Client: What is the target, and where does the binder sit on it?

Consultant: The target is the toxin RelG. The binder, a nanobody, covers a site made of strands, neighbouring helices and loop residues. All structures and outcomes here are computed predictions, not laboratory measurements.

Client: The target sequence is: MKYSVEYVPKVIKQLRKMDAQSSRLLLQWINKNIVHCEDPRSSGKALTGNYSGFWRYRVGQFRIITKIEDDKLIILVISIDHRKNIYR

The starting nanobody, numbered sequentially rather than by an antibody scheme, is: EVQLVESGGGLVQPGGSLRLSCAASGFTIDDYTIGWFRQAPGQEREFVALILGGFDFTDYSDSAKGRFTISRDNAKNTVYLQMNSLKPEDTGVYFCAAVSKRILSRNAEKYKYWGQGTQVTVSS

Structure prediction before any mutation:
Amino acid sequence: MKYSVEYVPKVIKQLRKMDAQSSRLLLQWINKNIVHCEDPRSSGKALTGNYSGFWRYRVGQFRIITKIEDDKLIILVISIDHRKNIYR
Amino acid sequence: EVQLVESGGGLVQPGGSLRLSCAASGFTIDDYTIGWFRQAPGQEREFVALILGGFDFTDYSDSAKGRFTISRDNAKNTVYLQMNSLKPEDTGVYFCAAVSKRILSRNAEKYKYWGQGTQVTVSS
């Protein structure tokens, strides 16, 4: 079975606020690499510490923070971070 | 009270074109991801195309790429599927379906609202 992607409302707001080129890049990457995938962990890395249980993908200067819900076949995108805004 | 109504199906010769419409009522179509799926005789529903709610982002199955175009007219609360260069293997019932714009999926089971379908037959 293949995974689907879901975005929390915060992430929808983040995508609307960023420039169109960046949001298109991120959506295209997500669509190509994790939407309808069989193994969401074939790339990216597990997070540790306070974010244990979350999975991160790196796309250029962005990090996509997810929770992979294997029982539902959903990759839940909970945050998109930019290196320049790491302290925000 | 959410409704999706497909129209525009019919009989067409190979190489022909059809434009399907998916008119929505009870919700604003731009707030939803809208997908087109088709079901050939004896087959399961298969993904054709989607348009992500709130964004100018579309995705297509391999069989649809280059031949089909999905678009949205928010003023008419309608999504269209322009189908060009039709082939006999495109024959089937075409359904539009809707799910929260927070979901990006090719899986039919993720879609919450479904139209009743419109028949497309490509035959010489």

Each candidate is compared with the incumbent, the best design so far. What happens with G54E and L104G?

Consultant: G54, in CDR2, only grazes the target's R16. L104, in CDR3, rests against the target's V35 and forms a backbone hydrogen bond with V5. The candidate ranks far worse, with no reliable pose. Glycine may leave a gap and loosen the loop, but either mutation could be responsible.

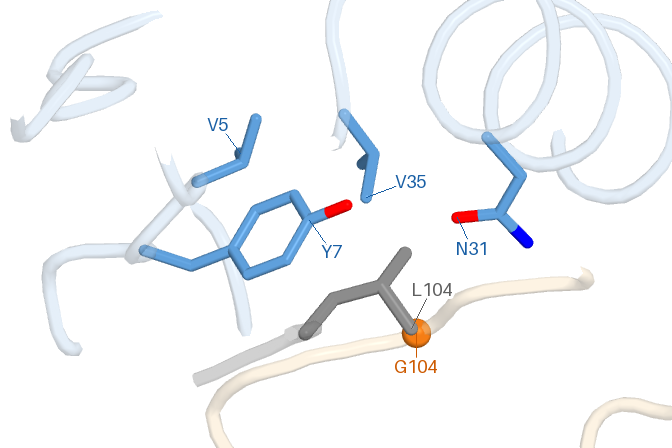
L104G, with the old side chain in gray, the new residue in orange and target residues V5, Y7, N31 and V35 in blue. These views use one predicted model apiece and draw its polar contacts as dashes; the description keeps to bonds found in a majority of the models.

Client: What about D59K?

Consultant: D59, in CDR2, touches the target's N31 and hydrogen-bonds to it. The mutant is predicted to bind far more weakly and cannot be placed with confidence. A longer side chain of opposite charge probably suits this polar spot poorly.

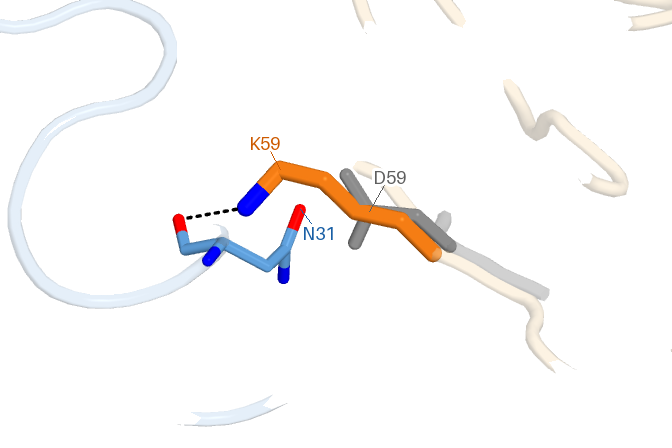
D59K beside the target's N31.

Client: How does F55A fare?

Consultant: F55, also in CDR2, lies against the target's helical residues L15, R16 and L27. Alanine is expected to hurt greatly. No dependable pose emerges, likely because a methyl group cannot cover the nonpolar surface that the ring does.

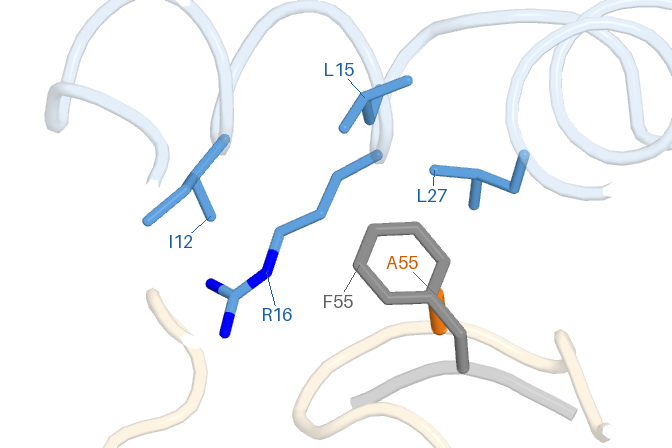
F55A with target residues I12, L15, R16 and L27.

Client: And F55K together with K110T?

Consultant: F55 covers that same patch, while K110, in CDR3, touches the target's S4 and hydrogen-bonds to the backbone of K72. This pair ranks far worse, and its placement is uncertain. Putting a charge among leucines is plausibly costly, and threonine may fall short of K72, but the two effects are not separated.

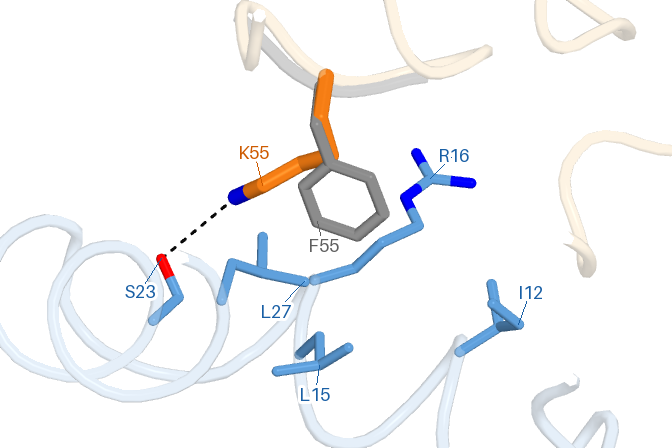
F55K among target residues I12, L15, R16, S23 and L27.

Client: What do F57E and I103R do?

Consultant: F57, in CDR2, leans on the target's L27, Q28 and N31, and I103, in CDR3, on its E6. The candidate ranks about level, so the incumbent stays. E57 still touches L27 and Q28, R103 forms a salt bridge with E6, and the binder's T58 gains a backbone hydrogen bond to N31. However, the binder loses hydrogen bonds from D59 to N31 and from N107 to the target's K2 backbone, plus K110's contact with S4. Gains and losses may cancel.

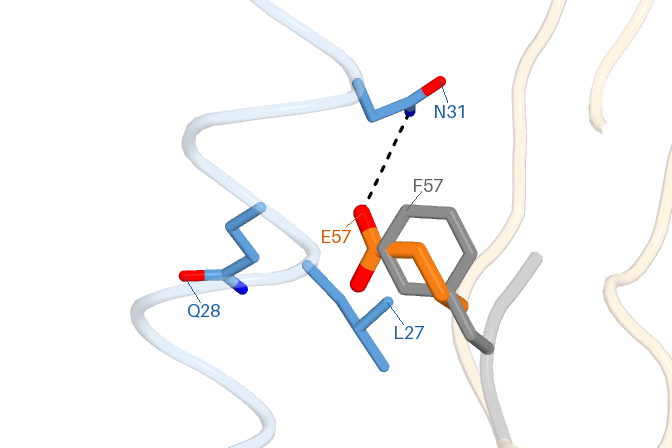
F57E with target residues L27, Q28 and N31.

Client: How about D59Q?

Consultant: The aspartate contacts the target's N31, including by a hydrogen bond. Glutamine ranks worse and yields no trustworthy pose. With a neutral residue hurting and lysine hurting more, negative charge seems to matter here.

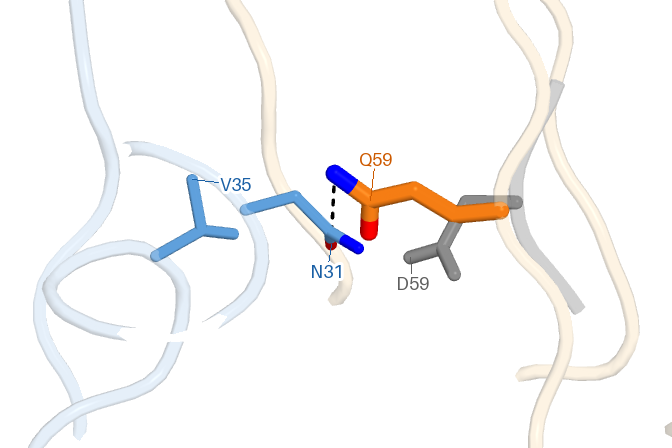
D59Q near the target's N31 and V35.

Client: What comes of R102T with R106Y?

Consultant: Both are in CDR3. R102 forms a salt bridge with the target's E6, pairs with the backbone of Y7, and touches Y7, P9 and I12. R106 lies against the target's H36. Predicted binding is far weaker, with no clear placement. Threonine's shorter reach and lack of charge could explain this, as could a bulky ring at 106.

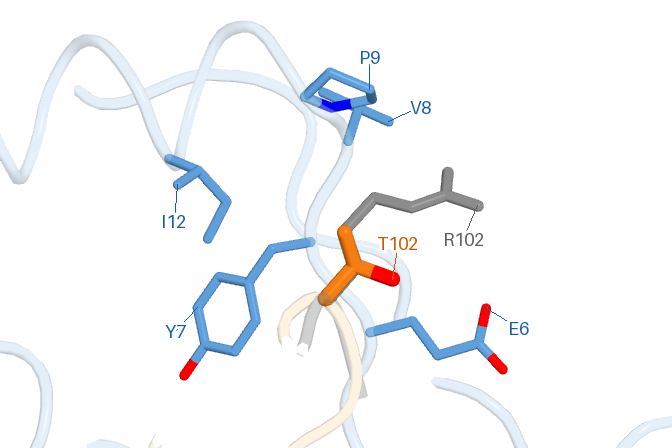
R102T with target residues E6, Y7, V8, P9 and I12.

Client: And F57P?

Consultant: The ring being replaced meets the target's L27, Q28 and N31. Proline is expected to hurt, and the pose is unresolved. Since glutamate is tolerated here, at least alongside I103R, the trouble may be proline's constraint on the backbone more than the missing ring.

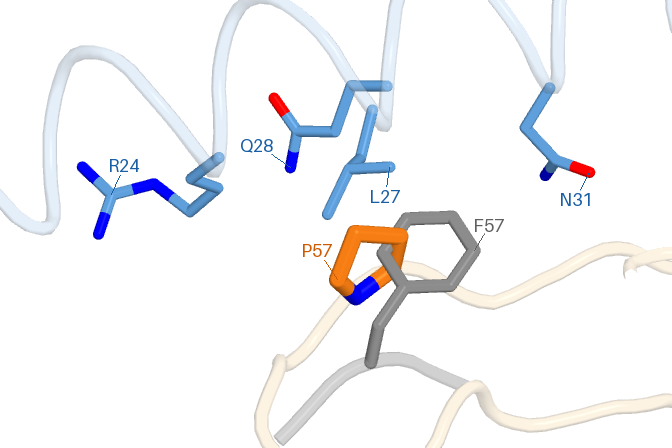
F57P with target residues R24, L27, Q28 and N31.

Client: What does L104I change?

Consultant: L104 pairs with the target's V5 backbone and touches V35. Predicted binding is essentially unchanged, and the mutation is not kept. Isoleucine holds both contacts and adds the target's Y7. Elsewhere, the binder's D56 gains a salt bridge to the target's R24, while N107 loses its hydrogen bond to the target's S4. A similarly sized hydrophobic residue apparently does the same job.

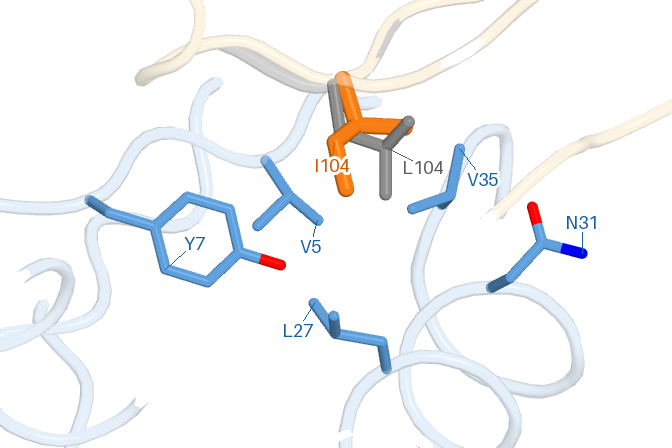
L104I with target residues V5, Y7, L27, N31 and V35.

Client: How does R106S compare?

Consultant: R106 rests on the target's H36. Serine ranks about the same, leaving the incumbent in place. It only brushes the target's K2, but the binder gains a D59 hydrogen bond to H36, a D56 salt bridge to R24 and an L104 contact with N31. The arginine looks dispensable, perhaps because these compensate.

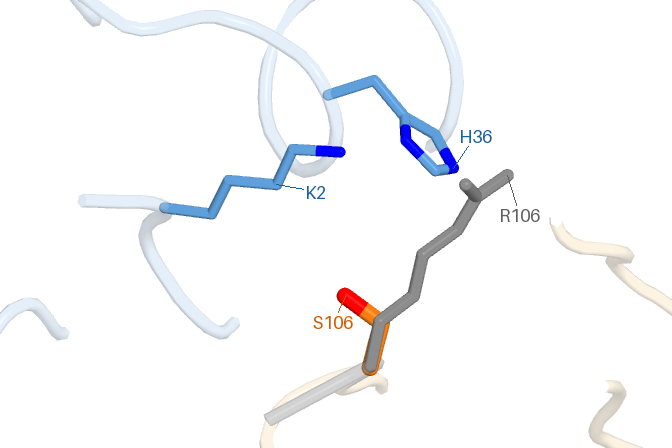
R106S near the target's K2 and H36.

Client: What about S105N?

Consultant: S105, in CDR3, hydrogen-bonds to S4 on a target strand. Asparagine ranks far worse, without a credible pose. Serine's small hydroxyl probably fits a close approach that the larger amide cannot.

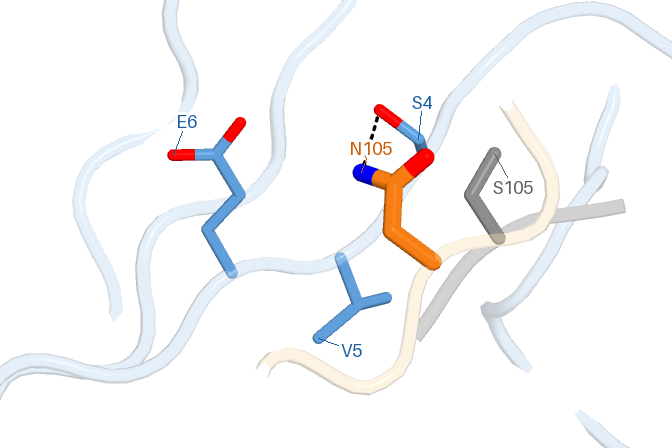
S105N with target residues S4, V5 and E6.

Client: And K110H?

Consultant: K110 touches the target's S4 and bonds to its K72 backbone. Histidine is predicted to bind far more weakly, and no pose is convincing. Shorter and mostly neutral, it may be unable to replace lysine's long, charged hydrogen-bond donor.

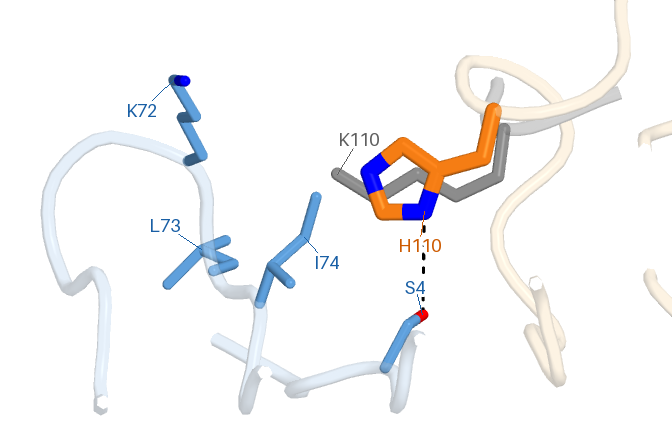
K110H with target residues S4, K72, L73 and I74.

Client: What happens with K101Y and L104Y?

Consultant: K101, in CDR3, sits near the target's R16, positive beside positive. L104 has its V5 backbone bond and V35 contact. The candidate ranks far better and becomes the incumbent, carrying both mutations forward. Y101 settles against the target's I12. Y104 keeps leucine's contacts, reaches the target's I30 and N31, and hydrogen-bonds to N31, though the binder's D59 no longer packs there. Relief of repulsion and broader coverage may both contribute, so neither mutation gets sole credit.

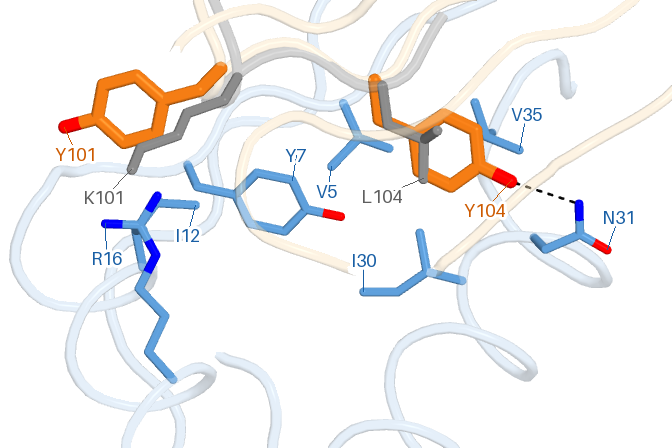
L104Y and K101Y with target residues V5, Y7, I12, R16, I30, N31 and V35.

Client: How does K110R fare?

Consultant: The lysine still meets the target's S4 and K72 backbone. Arginine is expected neither to help nor to hurt, so lysine stays. R110 hydrogen-bonds to S4 and lies against the target's I74. Unlike histidine, it preserves length and charge, which may be what this position needs.

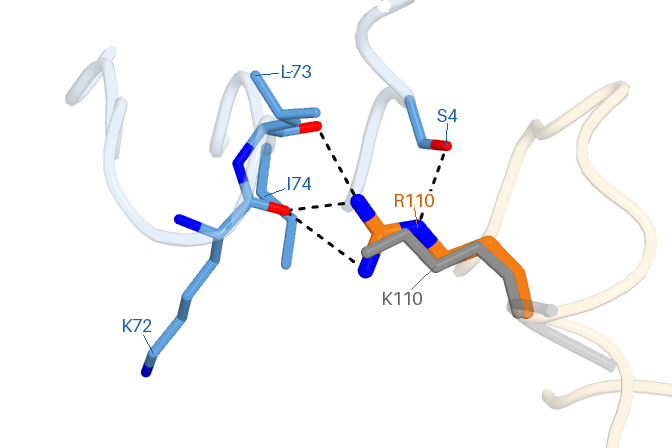
K110R with target residues S4, K72, L73 and I74.

Client: And Y104W?

Consultant: Y104 pairs with the target's V5 backbone, touches I30, N31 and V35, and hydrogen-bonds to N31. Tryptophan is predicted to bind more tightly and is carried forward. It retains the backbone bond and packing, and adds the target's Y7 and L27. The binder's R106 now hydrogen-bonds to N31 while D59 and residue 104 no longer do, and K110 loses its S4 contact. Wider nonpolar coverage seems to outweigh tyrosine's hydroxyl.

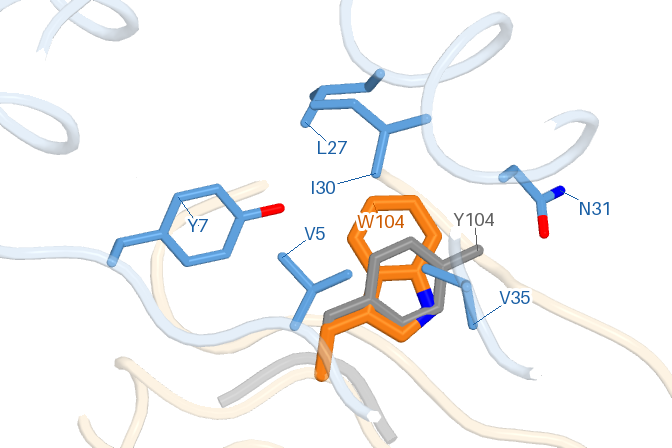
Y104W with target residues V5, Y7, L27, I30, N31 and V35.

Client: What does R102L do?

Consultant: In this incumbent, R102 pairs with the target's Y7 backbone and touches P9, without the earlier E6 salt bridge. Leucine ranks worse. It keeps both contacts and adds packing against Y7 and I12, while the binder's R106 loses its bond to N31. The local contacts do not explain the drop, though losing a positive charge near E6 might contribute.

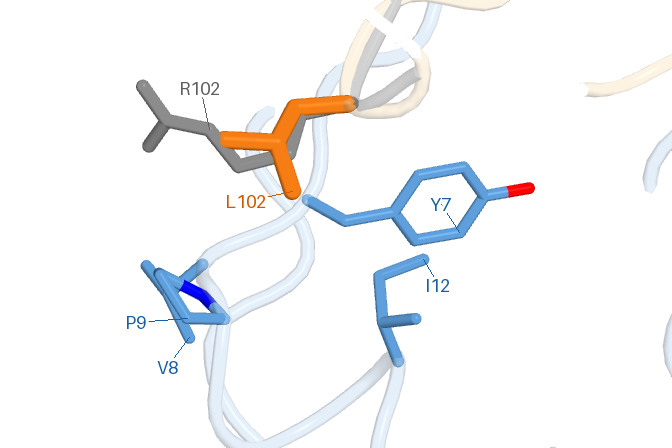
R102L with target residues Y7, V8, P9 and I12.

Client: What about R106G?

Consultant: R106 hydrogen-bonds to the target's N31 and lies against V35 and H36. Glycine ranks better, and this candidate takes over as incumbent. G106 hardly reaches H36, but the binder's framework residue F47 now touches it, and D59 both touches and hydrogen-bonds to it. W104 loses its contact with the target's Y7. Removing the side chain may let neighbours close in on H36. Serine's neutral result comes from a different incumbent, so the two are not directly comparable.

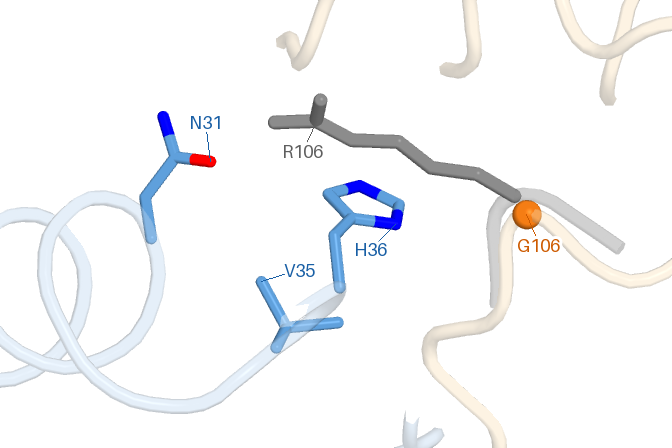
R106G with target residues N31, V35 and H36.

Client: How do R102L and W104V fare together?

Consultant: R102 holds the target's Y7 backbone and touches P9, while W104 pairs with V5 and covers L27, I30, N31 and V35. The combination is expected to hurt severely, and no reliable pose results. Leucine alone hurts in the previous incumbent, and valine probably adds to that by uncovering the patch.

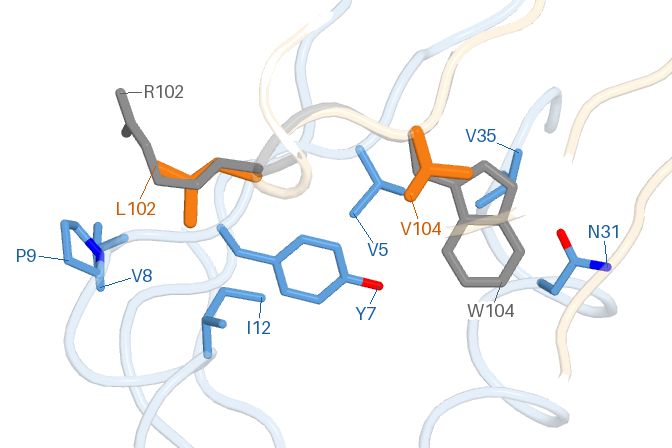
W104V and R102L with target residues V5, Y7, V8, P9, I12, N31 and V35.

Client: And W104V with K110R?

Consultant: W104 covers that same patch, and K110 bonds to the target's K72 backbone. This candidate ranks far worse and cannot be confidently placed. Because K110R alone is neutral in an earlier incumbent, losing the large ring is the likelier cause.

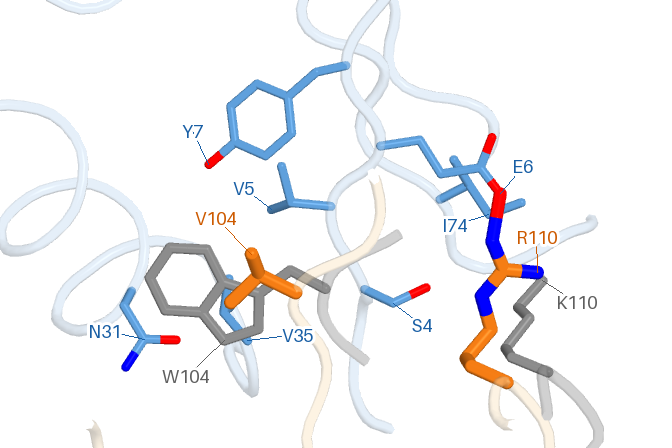
W104V and K110R with target residues S4, V5, E6, Y7, N31, V35 and I74.

Client: Which design ranks best overall?

Consultant: The one carrying K101Y, L104W and R106G. It ranks far better than the start and has a confidently predicted interface. Its sequence is: EVQLVESGGGLVQPGGSLRLSCAASGFTIDDYTIGWFRQAPGQEREFVALILGGFDFTDYSDSAKGRFTISRDNAKNTVYLQMNSLKPEDTGVYFCAAVSYRIWSGNAEKYKYWGQGTQVTVSS

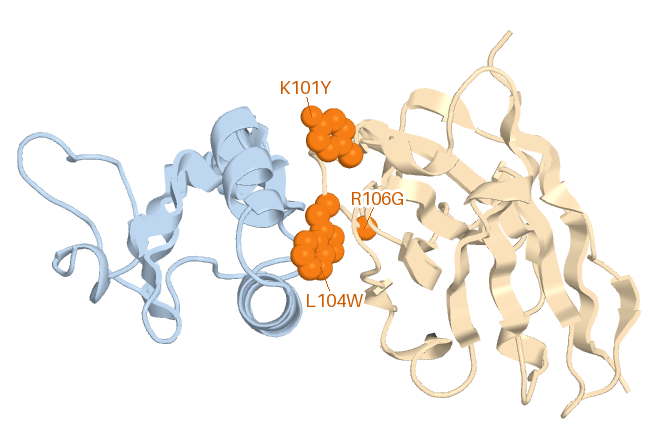
The whole final complex, with the target pale blue, the binder pale orange and side chains that differ from the start as orange spheres.

Client: So what does this target want from a binder?

Consultant: The predictions favor a CDR3 whose backbone, at positions 102 and 104, pairs with the target's strand at Y7 and V5. Position 104 does best with a large aromatic residue, with tryptophan spanning the target's L27, I30, N31 and V35. Around it on the binder, they favor arginine at 102, a small serine at 105, a long positive side chain at 110 and, alongside that tryptophan, glycine at 106. Tyrosine at 101 avoids a like charge beside the target's R16, though its effect is never isolated. In CDR2, they favor phenylalanine at 55 against the target's helical leucines, and aspartate at 59 near its N31 and H36.

They weigh against alanine at 55, proline at 57, removing or reversing the charge at 59, leucine at 102, asparagine at 105 and histidine at 110. Small residues at 104 also look unfavorable, although that evidence comes only from paired mutations.